# Tuning a minibinder against a zebrafish CS domain

The starting design is a 64-residue minibinder that lays its fifth strand alongside a strand of its target, the CS domain of very-long-chain (3R)-3-hydroxyacyl-CoA dehydratase from Danio rerio.

Target sequence: ALTPHVYWAQRHGEIYLRVEISDAQDLSIGVEENILQFRGQGHGAKGENEYEFSLEFLKPVKPEVKHKSTQRQVNITVRKQEEVWWNRLT

Starting design: SRRFTLNVNGRRVTVDVEPYDEDEDDENVDITVTATEDDDGNILPDATTSSGKPYLVWQRVEDQ

Predicted structure:
């Protein structure tokens, strides 16, 4: 599996991830112990492939994960356990 | 989204910003985008408007 391009942003209480895989299928996305694990099949930076990555969040997050696959990307939202600004993602 | 290029301690840093409300686009609002570097080398961007309207600042994960 290949590593996709990933972007992040935040609000006071939420972390957003943008995974650059279009028309993603067979998505497996979860958070356990503040570690997000992602796997999916689609069209990314190195063409049609299986893409995966994992990351450990800097601060505690809630385990509920929202995601949506679009024609351009997979959007992921995770809620922070404490509503504070983070200086970095990991 | 709108793309800004900043000079942070002699480095070019590119960030993408967009309004918190994806359906809202206020043409009369100036956006100020700044960034600083902390002691660990992390880039700390911020995007604000004169009206106080917040904007999301997107960074590449590997560029953190």
């Amino acid at each position: 599996a290949l590593t996709p391009h990933v972007y992040w942003a935040q609000r006071h209480g939420e972390i957003y991830l943008r995974v650059e895989i279009s028309d993603a299928q067979d998505l497996s996305i979860g958070v356990e112990e503040n570690i997000l694990q992602f796997r999916g099949q689609g069209h990314g930076a190195k063409g049609e492939n299986e893409y995966e990555f994992s990351l450990e969040f800097l601060k505690p997050v809630k385990p509920e994960v929202k995601h949506k696959s679009t024609q351009r990307q997979v959007n992921i939202t995770v809620r922070k356990q404490e509503e504070v600004w983070w200086n970095r993602l990991t | 989204s709108r793309r800004f290029t900043l000079n942070v301690n002699g480095r070019r840093v590119t960030v993408d910003v967009e309004p918190y409300d994806e359906d809202e686009d206020d043409e009369n609002v100036d956006i100020t985008v700044t960034a600083t570097e902390d002691d660990d080398g992390n880039i700390l961007p911020d995007a604000t408007t004169s009206s106080g309207k917040p904007y999301l600042v997107w960074q590449r994960v590997e560029d953190q």

Binder Q59 and V61 form backbone hydrogen bonds with target W8 and V6, respectively, while binder W58 rests across target Y7, W8, A9, Y16, L17 and R18. Around them, binder E18 makes a salt bridge with target R18, binder Y20 meets target R11, and binder L44 touches target N87.

All structures and outcomes here are computed, and none has been measured. Each variant is built on the best design so far, called the current lead, and compared with it.

## Q64W

Problem: What does a tryptophan do at the binder's C-terminus?

Solution: Q64W is predicted to leave binding about the same. The glutamine has no lasting contact, whereas the tryptophan reaches target T3, V6, F53 and L55. This mostly hydrophobic patch brings no evident reward, and the starting design remains the current lead.

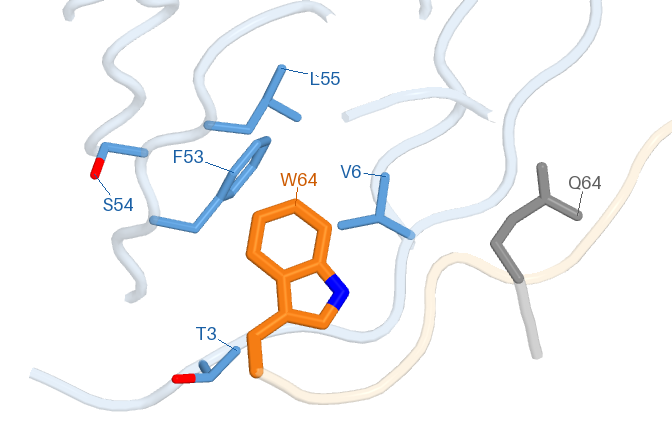
Q64W, with the old binder overlaid on the new pose, showing the old side chain in gray, the new in orange, and target T3, V6, F53 and L55 in blue. Only one of the repeated predictions is pictured each time, with dashes for its possible hydrogen bonds; the discussion ignores those that don't recur across predictions.

## W58V

Problem: How does valine compare with tryptophan on the binder's fifth strand?

Solution: W58V is expected to reduce affinity and is dropped. The tryptophan spans two target strands, covering Y7 to A9 and Y16 to R18. With valine, the binder cannot be placed reliably. Valine suits strands but is probably too small to cover this surface.

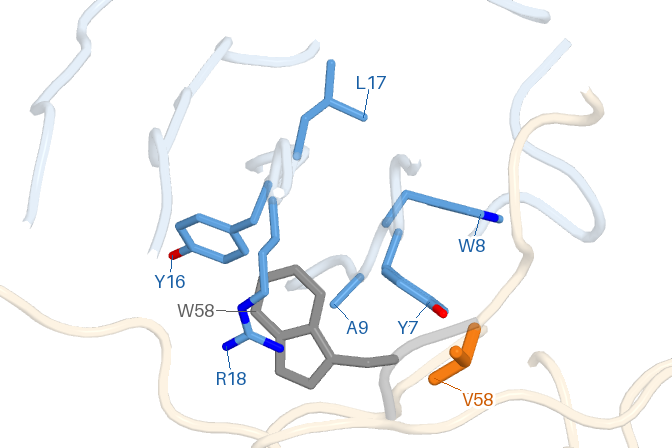
W58V beside target Y7, W8, A9, Y16, L17 and R18.

## R60Y

Problem: What happens when binder R60 becomes a tyrosine?

Solution: By the score, R60Y is level with the current lead, which stays. Tyrosine keeps the packing against target H5 and Y7 but loses the hydrogen bond to H5, suggesting that neither that bond nor the positive charge is essential.

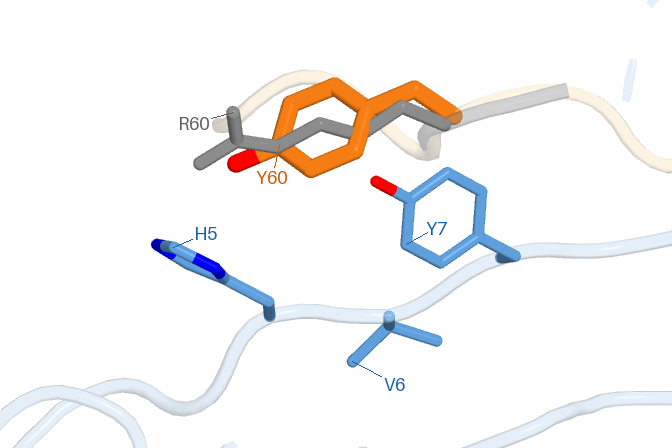
R60Y with target H5, V6 and Y7.

## L44W/W58R/R60W

Problem: What if the binder carries tryptophans at 44 and 60 and arginine at 58?

Solution: L44W/W58R/R60W is predicted to diminish binding and is set aside. In the current lead, these positions touch target N87, the two-strand surface and H5; the variant has no dependable placement. Putting a charge where the ring at 58 sat is a plausible cause, though the mutations are not separated.

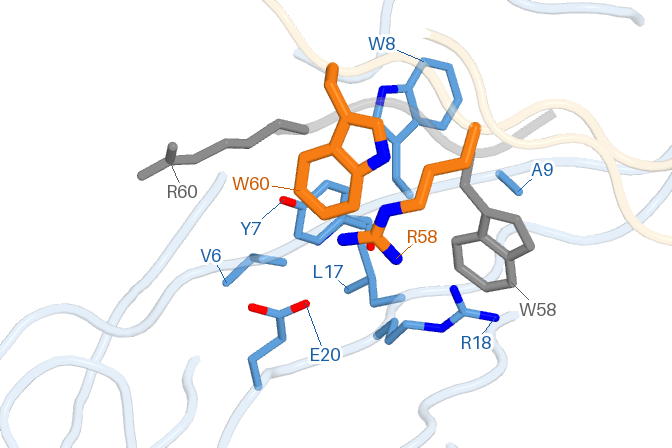
W58R and R60W overlaid on the earlier design's pose, near target Y7, W8, A9 and R18.

## D16L

Problem: How does the binder respond to leucine replacing aspartate on its second strand?

Solution: D16L is expected to enhance affinity greatly and becomes the current lead. The aspartate has no consistent partner, while leucine settles against target Y7. A nonpolar side chain on a tyrosine ring is a plausible source of the gain in this setting.

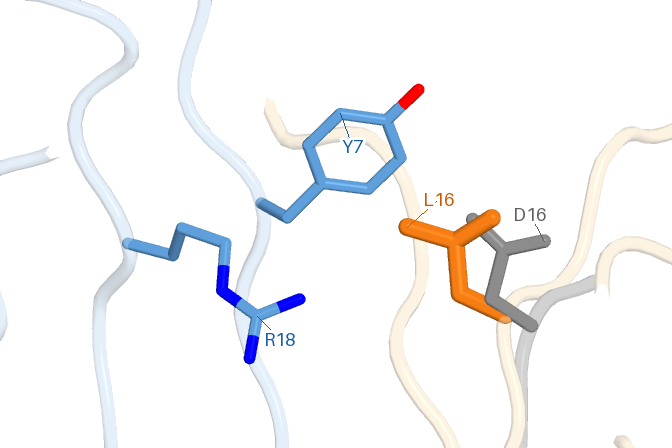
D16L next to target Y7 and R18.

## V57Y/W58Y/R60W

Problem: What comes of tyrosines at binder 57 and 58, with tryptophan at 60?

Solution: V57Y/W58Y/R60W is far inferior by the score and is discarded. Beforehand, binder V57 grazes target W8 and A9, binder W58 covers both strands, and binder R60 leans on target Y7. Afterward, no trustworthy arrangement emerges. An aromatic residue at 58 is apparently no guarantee, although any of the three changes could be responsible.

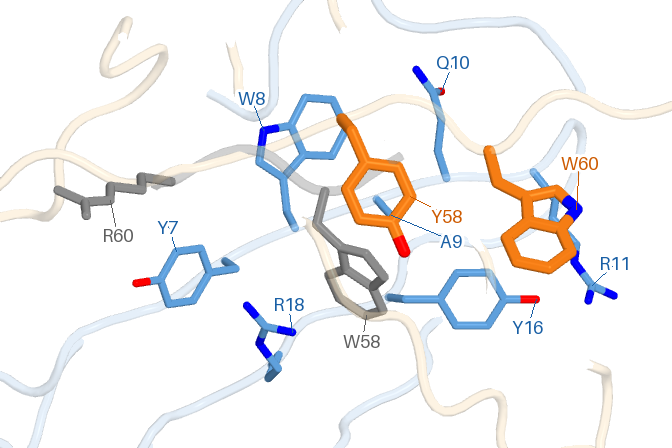
W58Y and R60W near target Y7, W8, A9, Y16 and R18.

## L16D/L44I/V61I

Problem: What if binder 16 returns to aspartate while 44 and 61 become isoleucine?

Solution: L16D/L44I/V61I leaves predicted affinity roughly unchanged, so the current lead stands. Binder D16 gives up target Y7 and forms a salt bridge with target R18, which binder E18 loses. Binder I44 still touches target N87, and binder I61 keeps target V6 and L89 but loses Y7 and W8.

Elsewhere, binder R3 gains a hydrogen bond to target Y7 while approaching the like-charged R18, and binder Y20 gains one to target R11. This rearrangement may offset the missing leucine, so the value of position 16 seems to depend on context.

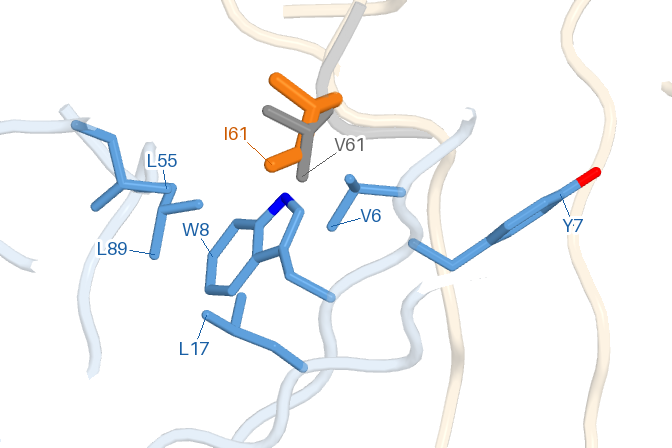
V61I among target V6, Y7, W8, L55 and L89.

## N42G

Problem: What does glycine do at binder 42, on the fourth strand?

Solution: N42G is predicted to diminish binding, and the asparagine stays. It lies against target N87 and R88, whereas glycine only brushes R88. A new salt bridge from binder D40 to target R88 apparently fails to compensate. Glycine may also loosen the strand.

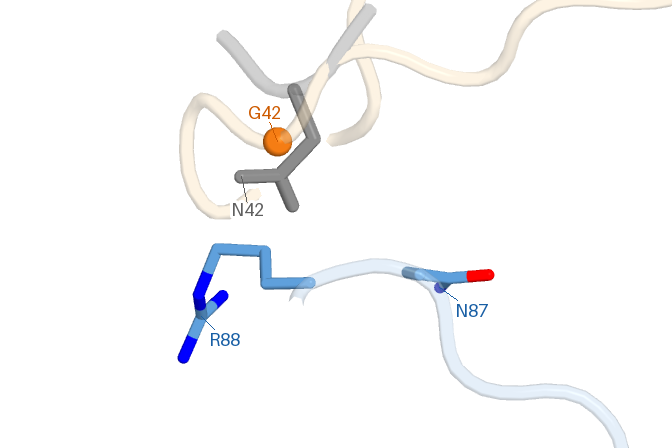
N42G beside target N87 and R88.

## L44I/W58F/V61F

Problem: How do phenylalanines at binder 58 and 61 fare alongside isoleucine at 44?

Solution: L44I/W58F/V61F is predicted to boost binding and takes over as the current lead. Binder F58 retains all the tryptophan's partners except target L17, and binder I44 stays on target N87. Binder F61 keeps its backbone bond to target V6 and its packing on V6 and L89, while exchanging target Y7 and W8 for L55 and T90.

Binder Q59 and R60 also gain packing on target W8 and H5, respectively. The larger side chain at 61 may fill its hydrophobic patch better, but the credit belongs to the set.

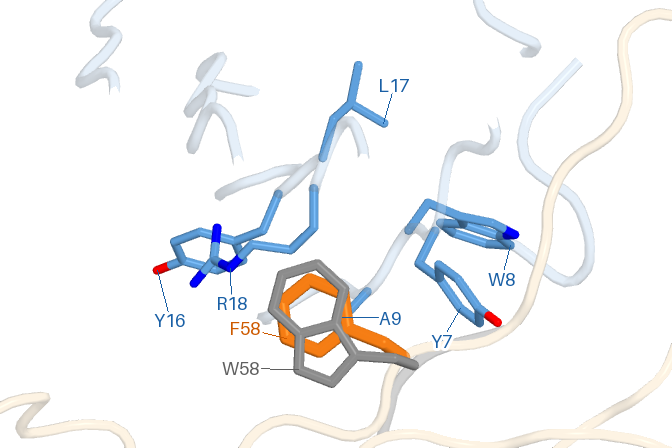
W58F against target Y7, W8, A9, Y16 and R18.

## R3G/T14K/Y20H

Problem: What follows from glycine at binder 3, lysine at 14 and histidine at 20?

Solution: Little change in affinity is expected from R3G/T14K/Y20H, and it is not adopted. Glycine loses the arginine's hydrogen bond to target Y7 and salt bridge to target E20. Histidine stays against target R11 and adds a hydrogen bond, while binder 14 only skims target Y7 either way. These changes may cancel, or each may matter little.

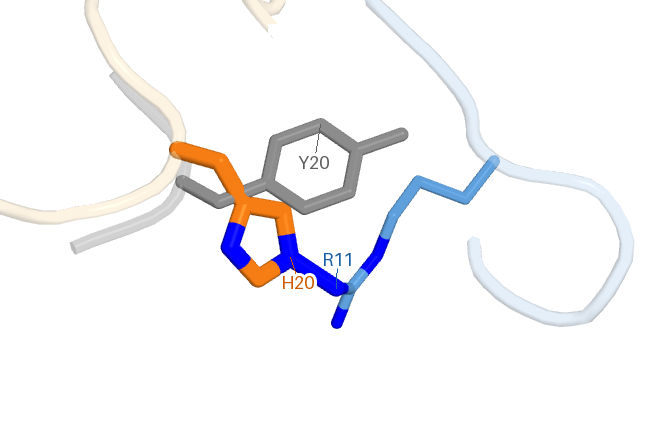
Y20H with target R11.

## I43R/I44V/F58I

Problem: What is the effect of arginine at binder 43, valine at 44 and isoleucine at 58?

Solution: I43R/I44V/F58I is expected to reduce affinity sharply and is rejected. The current lead has binder I43 and I44 by target N87 and binder F58 across the two strands; the variant's position is uncertain. As with W58V, a branched aliphatic residue may substitute poorly for a flat ring, though the other mutations could contribute.

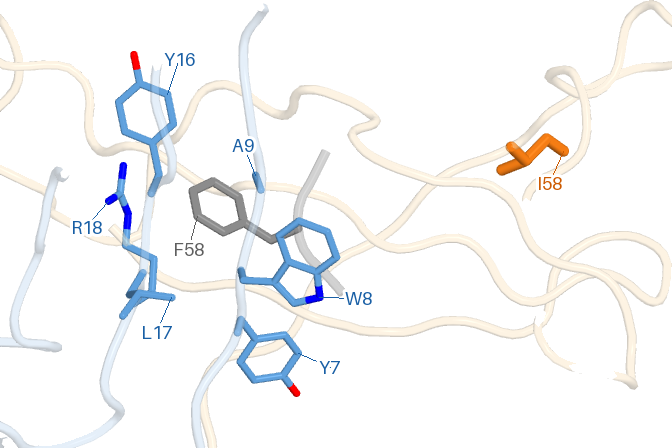
F58I overlaid on the earlier design's pose, with target Y7, W8, A9, Y16 and R18.

## I44P

Problem: How does proline behave at binder 44?

Solution: By the score, I44P is far inferior, so isoleucine stays. Position 44 loses target N87, binder D38 loses its hydrogen bond to that residue, and binder N42 comes off target R88. Binder E18 gains contacts with target R18 and Q73, without rescuing the variant. Proline lacks an amide hydrogen and restricts the backbone, so it probably distorts the fourth strand.

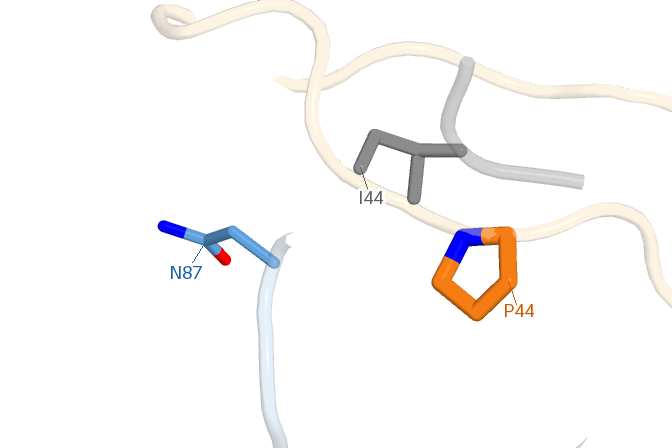
I44P near target N87.

## R3K/L16F/D63N

Problem: What do lysine at binder 3, phenylalanine at 16 and asparagine at 63 change?

Solution: R3K/L16F/D63N roughly ties by the score and is not carried forward. Lysine drops the arginine's links to target Y7 and E20, phenylalanine rests on target Y7 as leucine does, and binder 63 still hardly reaches target T3. Binder Y20 gains a backbone hydrogen bond to target R11. Again, binder R3 looks replaceable.

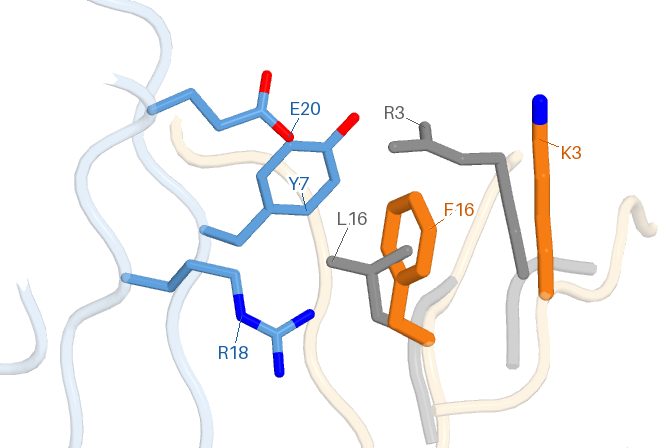
L16F and R3K with target Y7, R18 and E20.

## E18D/D38S/R60L

Problem: What happens with aspartate at binder 18, serine at 38 and leucine at 60?

Solution: E18D/D38S/R60L is predicted to diminish binding, leaving the current lead in place. The shorter acid still pairs with target R18, but serine loses the hydrogen bond to target N87, and leucine keeps target Y7 while losing H5. Binder I44 also leaves target N87, although binder E22 gains a hydrogen bond to target N75. The accumulated losses may explain the result.

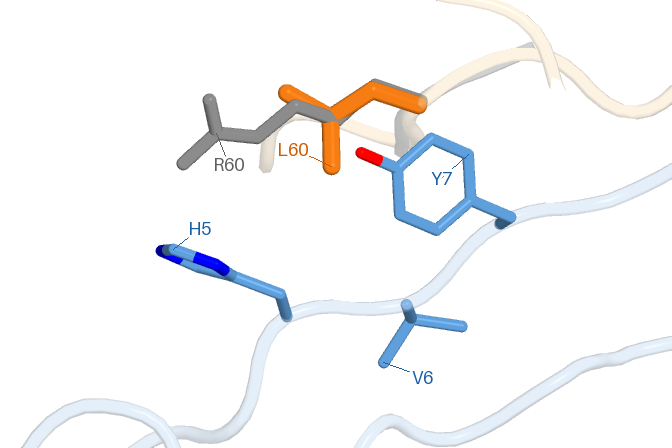
R60L beside target H5, V6 and Y7.

## I44S

Problem: What does a small, polar serine do at binder 44?

Solution: Predicted binding holds about steady with I44S, and the current lead is retained. Target N87 loses both its packing with binder 44 and its hydrogen bond with binder D38, while binder E18 gains a hydrogen bond to target Q73. Proline loses these contacts too, which suggests its penalty comes more from the backbone.

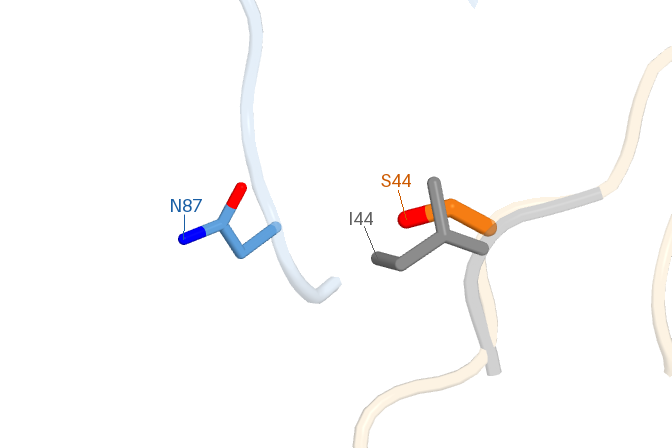
I44S near target N87.

## T49D

Problem: How does an aspartate fare at binder 49, farther along the fourth strand?

Solution: T49D is superior by the score and becomes the current lead. Neither residue makes a persistent target contact. Binder Y20 gains a backbone hydrogen bond to target R11, but that bond also appears in variants that merely tie, so the contacts do not explain the gain.

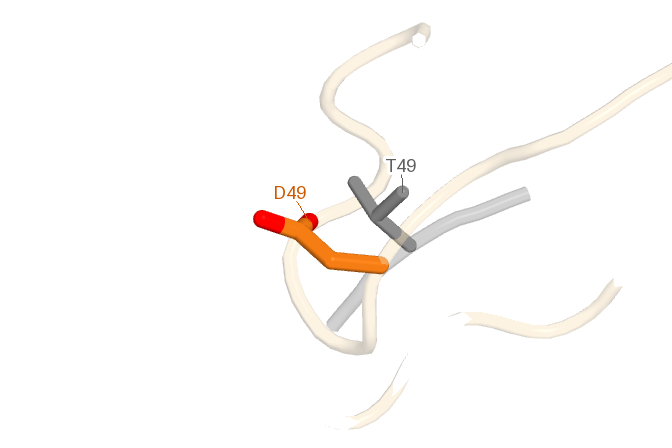
T49D, with no target residue close enough to draw.

## L16I

Problem: Does the branching of the side chain at binder 16 matter?

Solution: L16I is expected to leave affinity much as it is, so leucine stays. Isoleucine keeps target Y7 and also touches target R18. The position seems to accept several hydrophobic shapes.

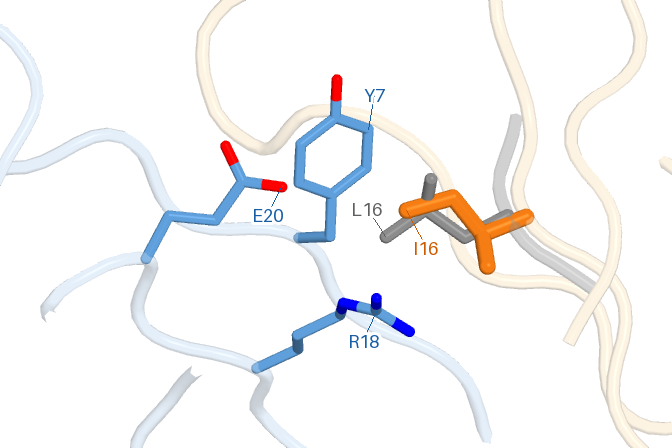
L16I with target Y7, R18 and E20.

## E18A/R60L/F61E

Problem: What results from alanine at binder 18, leucine at 60 and glutamate at 61?

Solution: E18A/R60L/F61E is predicted to diminish binding greatly and is not kept. Alanine loses the salt bridge to target R18, and leucine loses target H5. Glutamate preserves the backbone bond to target V6 and contact with L89, but no longer packs against V6, L55 or T90.

New contacts from binder S1 to target R18 and binder L56 to target A9 do not make up the difference. A charge in a hydrophobic patch is a likely cost, though it cannot be separated from the other losses.

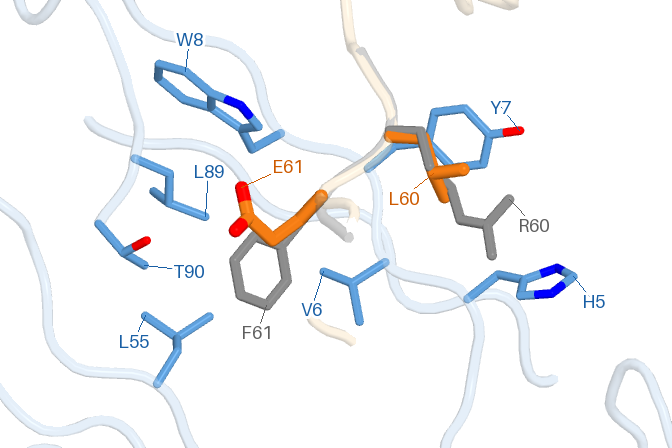
F61E and R60L among target H5, V6, Y7, L55, L89 and T90.

## D16L/L44I/T49D/W58F/V61F

The best design overall carries these five mutations. It is far superior to the start by the score, and its interface is predicted with confidence.

Final design: SRRFTLNVNGRRVTVLVEPYDEDEDDENVDITVTATEDDDGNIIPDATDSSGKPYLVFQRFEDQ

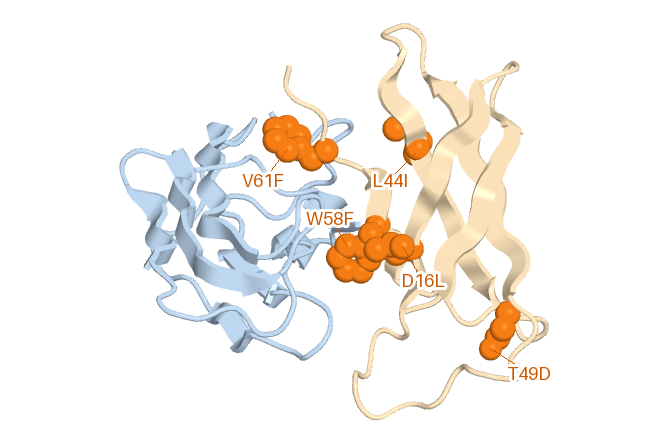
The final complex, with the target in pale blue, the binder in pale orange, and side chains that differ from the start as orange spheres.

## What this target wants from a binder

The predictions favor a strand that pairs with target W8 and V6 through the backbone of binder 59 and 61. They favor tryptophan or phenylalanine at binder 58, spanning the target's two strands, and a hydrophobic residue at binder 61, facing target V6 and L89. The best combination has phenylalanine at both.

Around that core, they favor a hydrophobic residue at binder 16 against target Y7, although aspartate is tolerated in one rearranged setting. Asparagine at binder 42 suits target N87 and R88, an acid near target R18 appears worth keeping, and aspartate at binder 49 helps for unclear reasons. Binder 3, 44, 60 and 64 allow some variety.

The predictions disfavor valine at binder 58, glycine at 42 and proline at 44. On the less direct evidence of combined mutations, they also argue against isoleucine or arginine at 58, the V57Y/W58Y/R60W set, and a negative charge at 61.